The target was an EthD domain-containing protein from Alphaproteobacteria.

Target sequence: MAHATLIVTCSGGTYFDRDHYVDVHLPLALACWQRHGLESASAYFPRDADATDVSVGIYRFRDEDALHAALASAETEAVMADVPRFTDATVSRIVGTPL

Starting nanobody, numbered sequentially along the chain: QVQLQESGGGLVQAGGSLTLSCAVSGLIDFVEVVGWFRQAPGKEREFVAAINWNSGRTYYTDSVKGRFTISRDNAKNTVFLQMNSLKPEDTAVYYCAADLVDRGPGVDPEKYYNYWGQGTQVTVSS

Computed backbone of the complex, before any changes:
Amino acid sequence: MAHATLIVTCSGGTYFDRDHYVDVHLPLALACWQRHGLESASAYFPRDADATDVSVGIYRFRDEDALHAALASAETEAVMADVPRFTDATVSRIVGTPL
Amino acid sequence: QVQLQESGGGLVQAGGSLTLSCAVSGLIDFVEVVGWFRQAPGKEREFVAAINWNSGRTYYTDSVKGRFTISRDNAKNTVFLQMNSLKPEDTAVYYCAADLVDRGPGVDPEKYYNYWGQGTQVTVSS
Repeated sequence: MAHATLIVTCSGGTYFDRDHYVDVHLPLALACWQRHGLESASAYFPRDADATDVSVGIYRFRDEDALHAALASAETEAVMADVPRFTDATVSRIVGTPL
Repeated sequence: QVQLQESGGGLVQAGGSLTLSCAVSGLIDFVEVVGWFRQAPGKEREFVAAINWNSGRTYYTDSVKGRFTISRDNAKNTVFLQMNSLKPEDTAVYYCAADLVDRGPGVDPEKYYNYWGQGTQVTVSS
């Protein structure tokens, strides 16, 4: 059974609080989605200050049904409501399948 | 919560054209993809087309490629399905739906779309 990875890219905007993302948002996502098969959450930031993408979040789920259950859950409202506390960037969400 | 409302359905002769609209409201920041599905009598609901709300990337099922065009107007929070060269087999109830993530081409079944409209009937006569 293939893992499903939620890849969240933030682009543009006027602010991005990296410490909040790593220290607050990722733990919140784990607390909210672990019961729905979330296995890990990681953040990556560009080395280039001029990069269009300002962050990449990697959320690894047991499988695609688990990812769907997490996103459809009531807990997702809390995760989404935290986003303005760290950024006003455009948020893009895609699914990746690891090899 | 995201609300979707379809409009533009109706009766049209084969070879004709019709434009469907899907108005998106509520927590639209949750929406990554808006798609169209259709269900003919006695058949399972099938994917027709989708557009990524943010990037504008589009996906189509093979039977509608070249005939249908999906587009968006983000200022009006609306997605359109332009249907040209309509055939009797396009007769169905058309539903718009929203997905919180872009799953790419080879679009998965309806079970992954979180929010659904009530549907609009399209009837193509011979």

Nothing here was measured in an experiment, and all structures and binding effects are computational predictions.

## Variant 1: position 112

The first substitution was Y to L at position 112, in the binder's CDR3. The tyrosine lay against E64 and H68 on a target helix and hydrogen-bonded to target D65. By the score, the variant was far inferior to the starting design, which remained the incumbent. No reliable binding pose emerged. Leucine lacks both the flat ring and the hydroxyl, and either loss may have mattered.

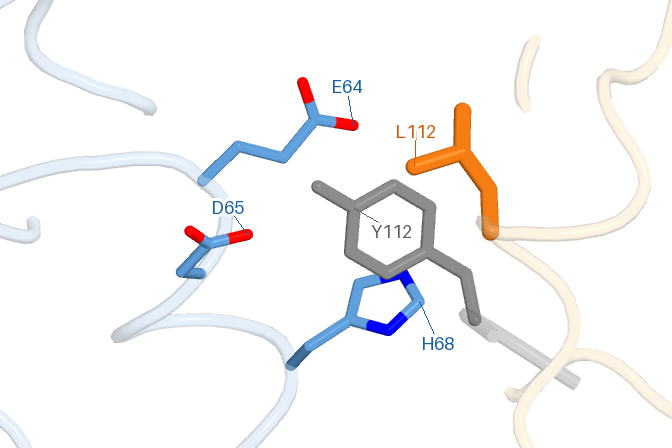
Y to L at position 112, with the old side chain gray, the new one orange, and target E64, D65 and H68 blue. Each close-up shows one of several predicted models, with close polar atoms joined by dashes; the discussion ignores those that don't recur across predictions.

## Variant 2: positions 108 and 112

D to N at position 108, a CDR3 site with no steady target contact, accompanied Y to I at position 112, which removed the ring from the target helix. This variant was also far inferior and could not be placed confidently. Another aliphatic replacement for Y112 was the likelier cause, although the two substitutions were not separated.

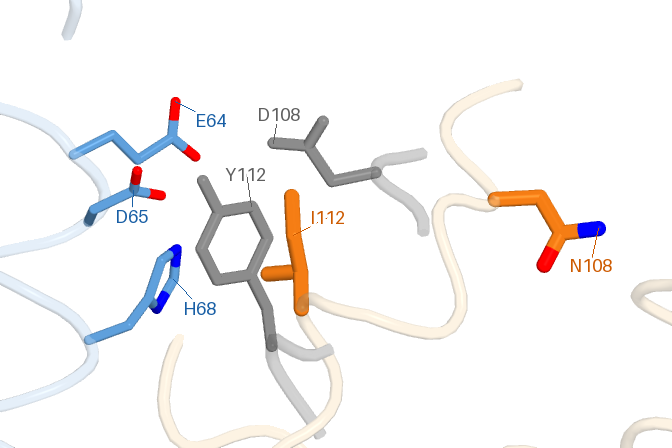
D to N at position 108 and Y to I at position 112, with target E64, D65 and H68.

## Variant 3: position 30

In CDR1, F to W at position 30 enlarged a ring that rested on target M80, at a residue whose backbone hydrogen-bonded to target R93. The variant was far superior by the score and became the incumbent. W30 kept both contacts and reached target T76, while binder R103 gained packing on target V95. The broader indole probably covered this helical surface more fully.

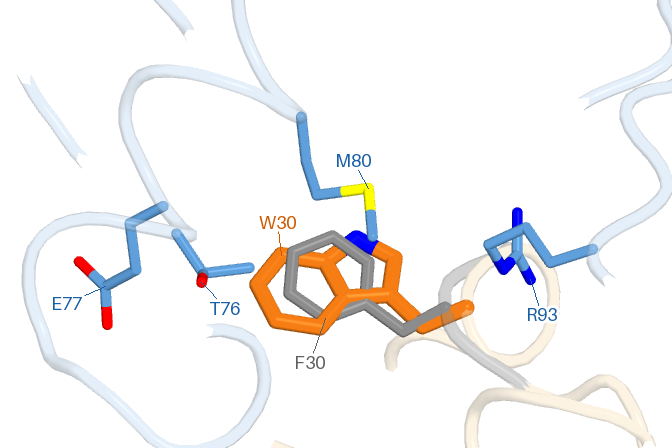
F to W at position 30, with target T76, E77, M80 and R93.

## Variant 4: position 29

D to N at position 29 neutralized a CDR1 residue whose backbone bonded to target R93. The result was inferior to the incumbent. That bond survived, although binder R103 lost its packing on target V95. Aspartate's charge may have helped attract the target arginine from a distance.

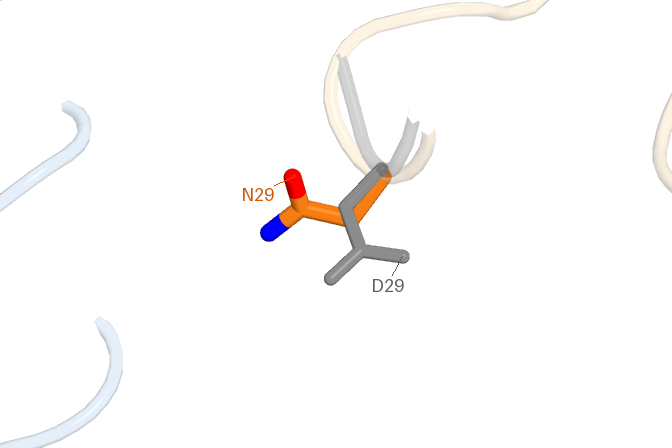
D to N at position 29, with no target residue close enough to draw.

## Variant 5: position 102

Next came D to N at position 102 in CDR3. The aspartate paired its backbone with those of R93 and V95 on a target strand and touched target I94. The variant scored as far inferior. N102 kept these contacts, so they did not explain the drop. Elsewhere, binder Q1 gained contact with target E77, while binder E32, L100 and R103 lost interactions with target S92, L71 and V95, respectively.

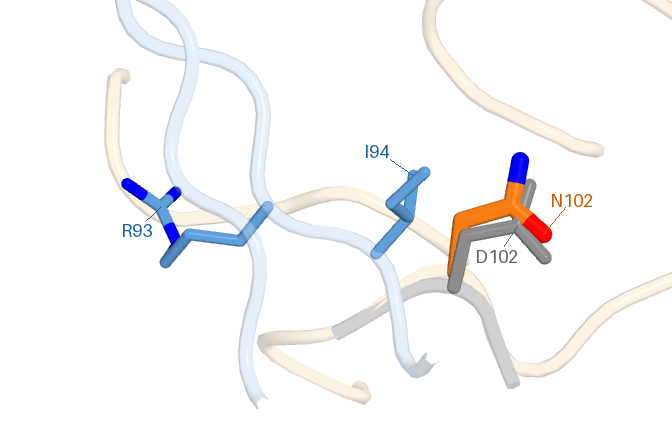
D to N at position 102, with target R93 and I94.

## Variant 6: position 114

N to I at position 114 replaced a polar CDR3 residue that only grazed target H68 and A72. Superior by the score, this variant became the incumbent, carrying W30 and I114. The isoleucine packed against target L71 and A72, and the backbone of binder Y112 gained a bond to target H68. Covering a nonpolar patch apparently outweighed two losses: the bond from binder E32 to target S92, and binder D102's packing on target I94.

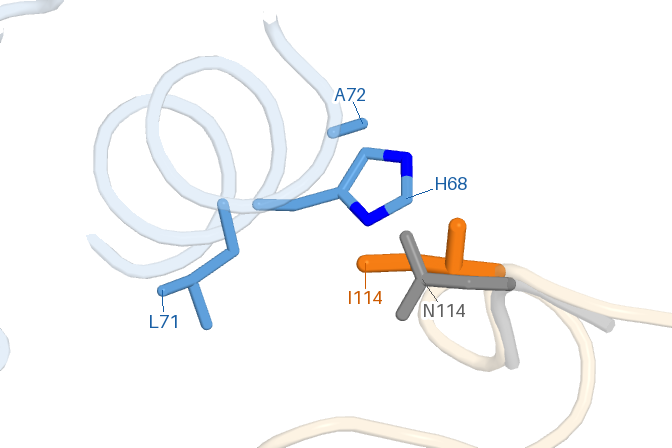
N to I at position 114, with target H68, L71 and A72.

## Variant 7: positions 30 and 100

W to N at position 30 was combined with L to Y at position 100 in CDR3. W30 covered target T76, E77 and M80, L100 touched target L71, and both backbones bonded to target R93. The pair proved far inferior, with no dependable pose. Losing the indole, crowding position 100, or both could have been responsible.

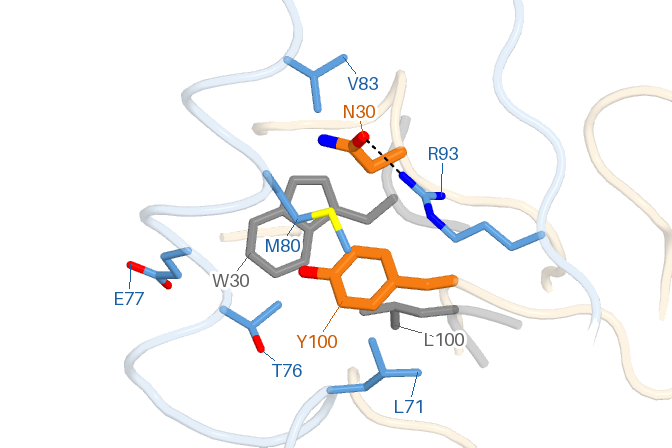
W to N at position 30 and L to Y at position 100, with target L71, T76, E77, M80, V83 and R93.

## Variant 8: positions 111 and 112

K to H at position 111 came with Y to N at position 112. Binder K111 formed a salt bridge with target D65, and Y112 lay across target E64, D65 and H68. By the score, the result was far inferior. H111 touched target E64 and hydrogen-bonded to D65, but N112 kept only a backbone bond to target H68. Histidine's contacts seemingly could not replace those of the lysine and tyrosine.

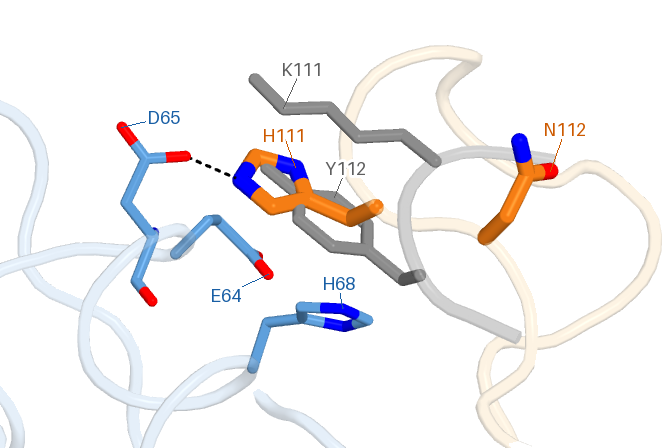
K to H at position 111 and Y to N at position 112, with target E64, D65 and H68.

## Variant 9: position 112

Y to K at position 112 put a positive charge where tyrosine had packed on the helix and bonded to target D65. The variant was far inferior. K112 formed a salt bridge with target D65, but binder K111 lost its own. The design probably just traded one bridge for another while giving up the ring's packing.

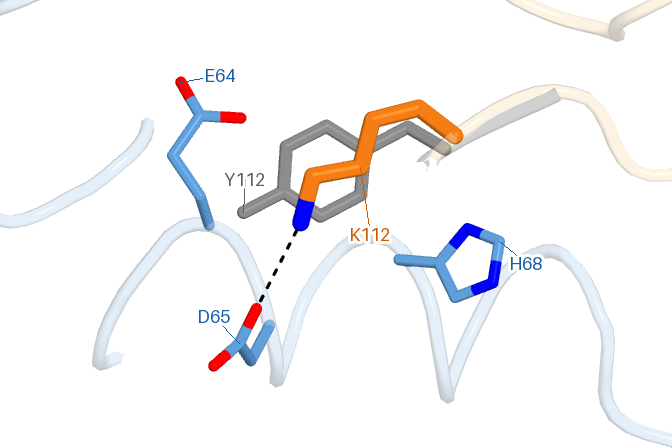
Y to K at position 112, with target E64, D65 and H68.

## Variant 10: position 114

I to P at position 114 changed the residue covering target L71 and A72. The score marked it far inferior. Proline made no steady target contact, and binder V101 lost its packing on target I94. Proline's compact ring likely could not reach the patch and may also have constrained the loop.

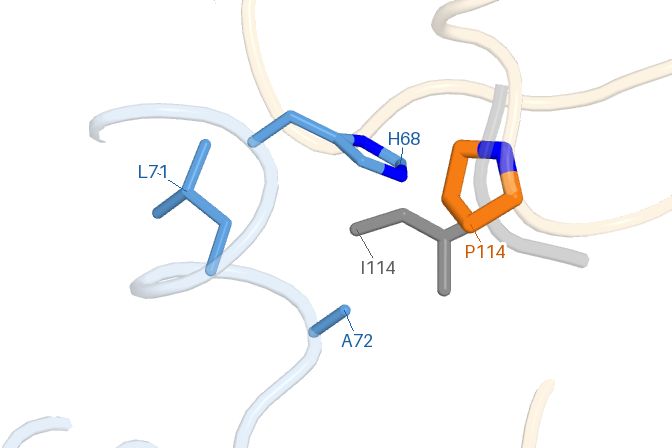
I to P at position 114, with target H68, L71 and A72.

## Variant 11: position 112

Y to N at position 112 was then tested alone, removing the ring from target E64, D65 and H68. It was far inferior to the incumbent. N112 merely brushed target H68, suggesting that a small polar group could not do tyrosine's job. This substitution could thus account for variant 8, leaving the effect of H111 unknown.

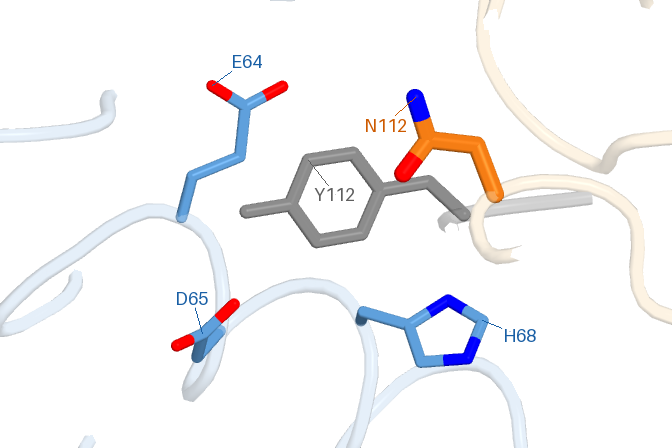
Y to N at position 112, with target E64, D65 and H68.

## Variant 12: positions 100 and 112

L to D at position 100 and Y to R at position 112 introduced charges where leucine had met target L71 and tyrosine had met target E64, D65 and H68. The variant scored as far inferior, and its placement was uncertain. Burying aspartate beside a leucine is generally costly, but losing Y112 might have been enough.

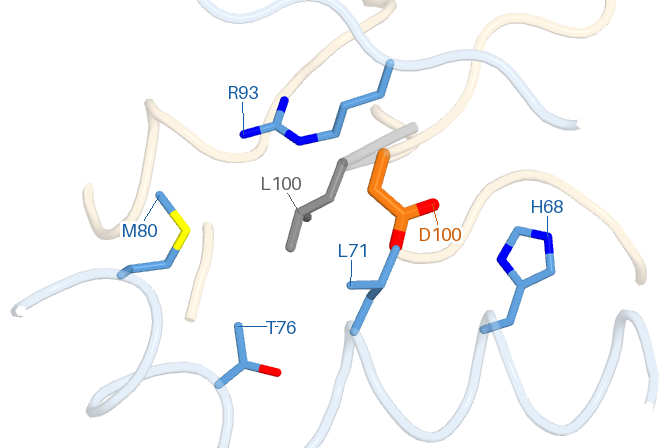
L to D at position 100, with target H68, L71, T76, M80 and R93.

## Variant 13: positions 102 and 114

D to Y at position 102, which paired with the backbone of target R93 and V95, joined I to A at position 114, which covered target L71 and A72. The combination was far inferior and gave no trustworthy pose. Alanine was plausibly too short for the patch, though the tyrosine may also have contributed.

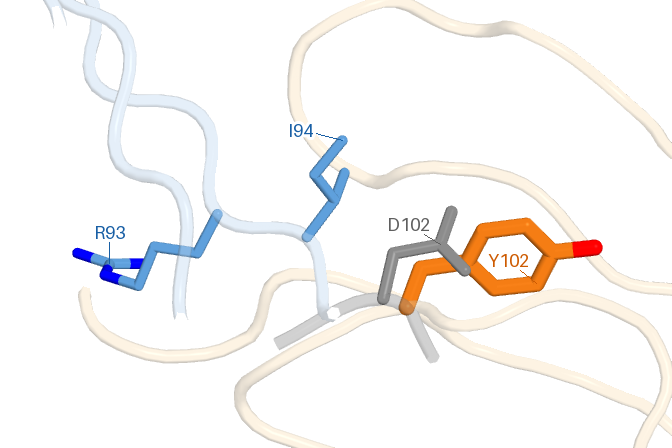
D to Y at position 102, with target R93 and I94.

## Variant 14: positions 54 and 100

N to S at position 54 shortened a CDR2 residue bonded to the backbone of target V91, while L to F at position 100 enlarged the partner of target L71. The result was far inferior by the score. S54 lost steady contact, and F100 met target T76 and M80 instead of L71. Binder W30 lost target T76 and E77, and binder E32 lost its bond to the target R93 backbone. The two rings may have competed for space, but neither substitution was isolated.

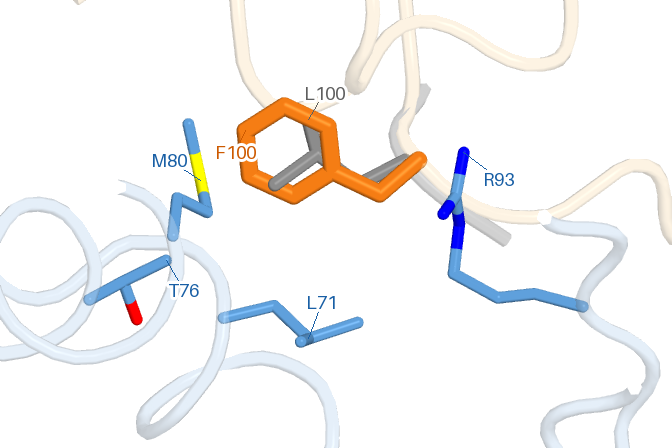
L to F at position 100, with target L71, T76, M80 and R93.

## Variant 15: positions 30 and 32

W to F at position 30 was paired with E to Q at position 32, both in CDR1. W30 spanned target T76, E77 and M80, while E32 touched target S92 and held R93 through a hydrogen bond and a salt bridge. This variant was inferior. F30 packed only on target M80, and Q32 lost the bridge but bonded to the backbone of target V91 and R93. Given variant 3, the smaller ring was a likely cause.

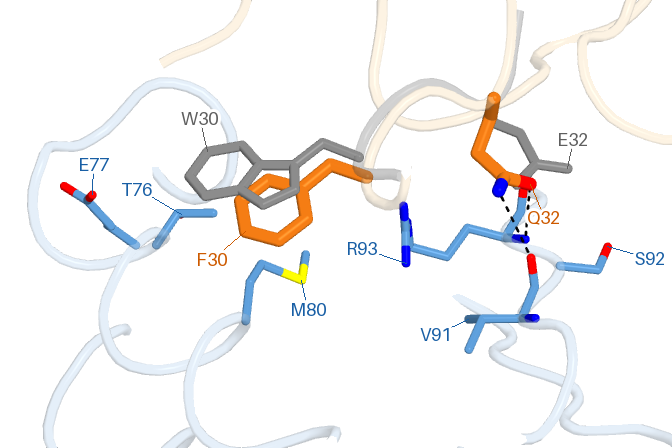
W to F at position 30 and E to Q at position 32, with target T76, E77, M80, V91, S92 and R93.

## Variant 16: positions 106 and 109

G to L at position 106 and P to E at position 109 altered two CDR3 residues without steady target contacts. The variant was superior by the score, and both substitutions passed into the incumbent. L106 packed against target E64 and E109 made no steady contact, while binder V101 and R103 lost packing on target I94 and V95, respectively. The new contact may have helped, but replacing glycine and proline also changes loop flexibility, so the credit belonged to the pair.

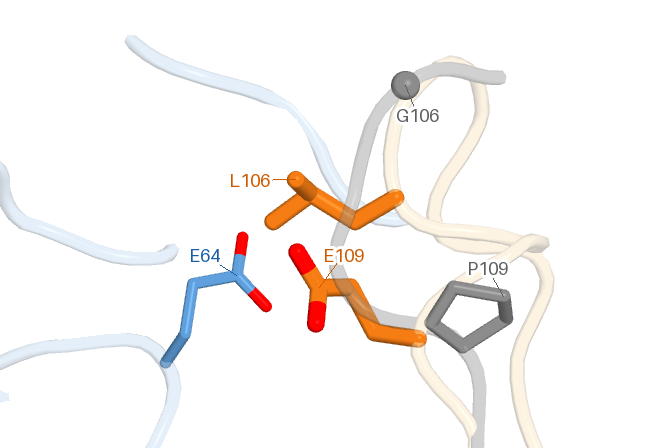
G to L at position 106 and P to E at position 109, with target E64 and the old binder laid onto the new pose.

## Variant 17: positions 30 and 106

V replaced W at position 30, which now rested on target E77 and M80, alongside L to E at position 106, next to target E64. The score rated the pair far inferior. V30 lost target E77, E106 had no steady contact, and binder K111 and Y112 both lost their bonds to target D65. Reduced packing and repulsion from the acidic helix were both plausible causes.

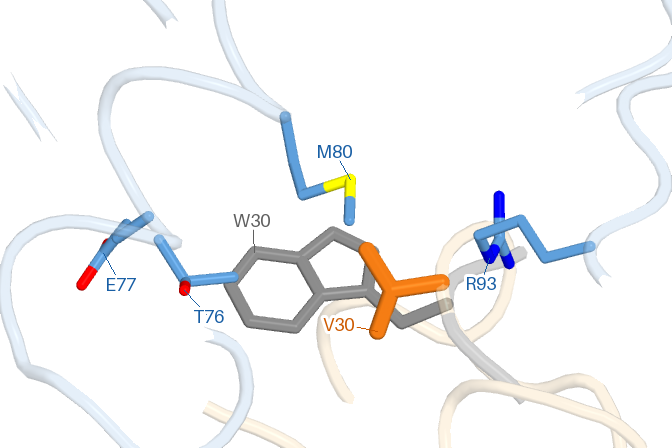
W to V at position 30, with target T76, E77, M80 and R93.

## Variant 18: position 102

D to F at position 102 placed a ring on the residue that paired with target R93 and V95 and touched I94. The variant was inferior to the incumbent. Those contacts all persisted, and binder V101 and R103 even regained packing on the strand. The contacts therefore did not explain the result, though together with variant 5 it hinted that aspartate's charge mattered.

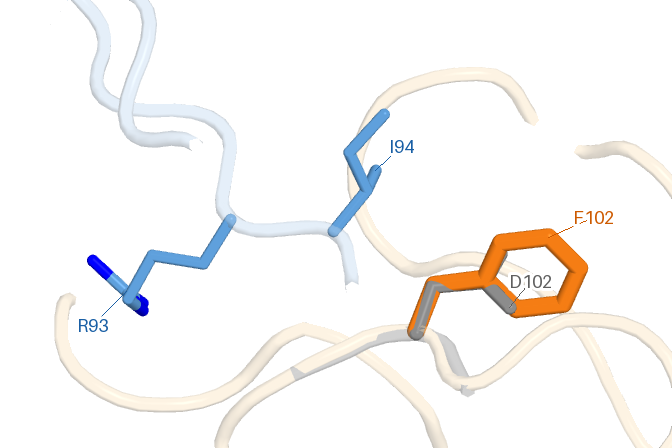
D to F at position 102, with target R93 and I94.

## Variant 19: position 32

E to Q at position 32, on its own, neutralized the salt-bridge partner of target R93. By the score it was comparable to the incumbent, which was retained. Q32 bonded to the backbone of target V91 as well as R93, perhaps offsetting the lost bridge, while binder D29 lost its bond to target R93. This suggested that losing W30 had been the main cost in variant 15.

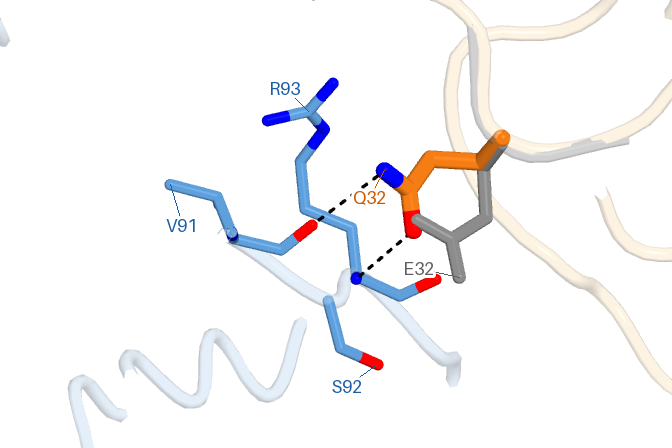
E to Q at position 32, with target V91, S92 and R93.

## The final design

The best design was variant 16, far superior to the start by the score and with a confidently predicted interface. It carried F to W at position 30, G to L at position 106, P to E at position 109 and N to I at position 114.

Final sequence: QVQLQESGGGLVQAGGSLTLSCAVSGLIDWVEVVGWFRQAPGKEREFVAAINWNSGRTYYTDSVKGRFTISRDNAKNTVFLQMNSLKPEDTAVYYCAADLVDRGPLVDEEKYYIYWGQGTQVTVSS

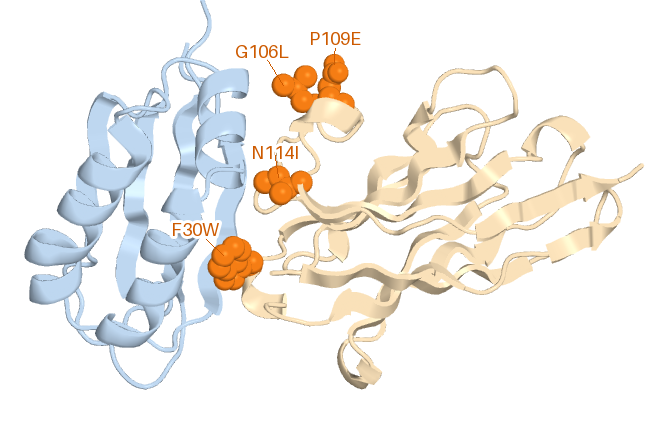
The final complex, with the target pale blue, the binder pale orange and side chains that differ from the start as orange spheres.

## What the predictions favored

The predictions favored a binder that paired with the target strand around R93 and covered the neighbouring helices. Along the strand, binder D102 supplied backbone bonds and V101 nonpolar packing. Aspartate was preferred at position 102, whereas position 32 accepted glutamate or glutamine.

On the helices, the favored binder residues were a broad aromatic, W30, over target M80, and the aliphatic L100 and I114 around target L71. Y112 offered a ring and a hydroxyl to target E64, D65 and H68, with positive K111 alongside. L106 and E109 were favored as a pair.

The predictions argued against replacing Y112, shrinking W30, putting proline at position 114, or neutralizing D29 or D102. Aromatic or acidic residues at position 100 and an acid at position 106 also fared poorly, but were only tested alongside other substitutions.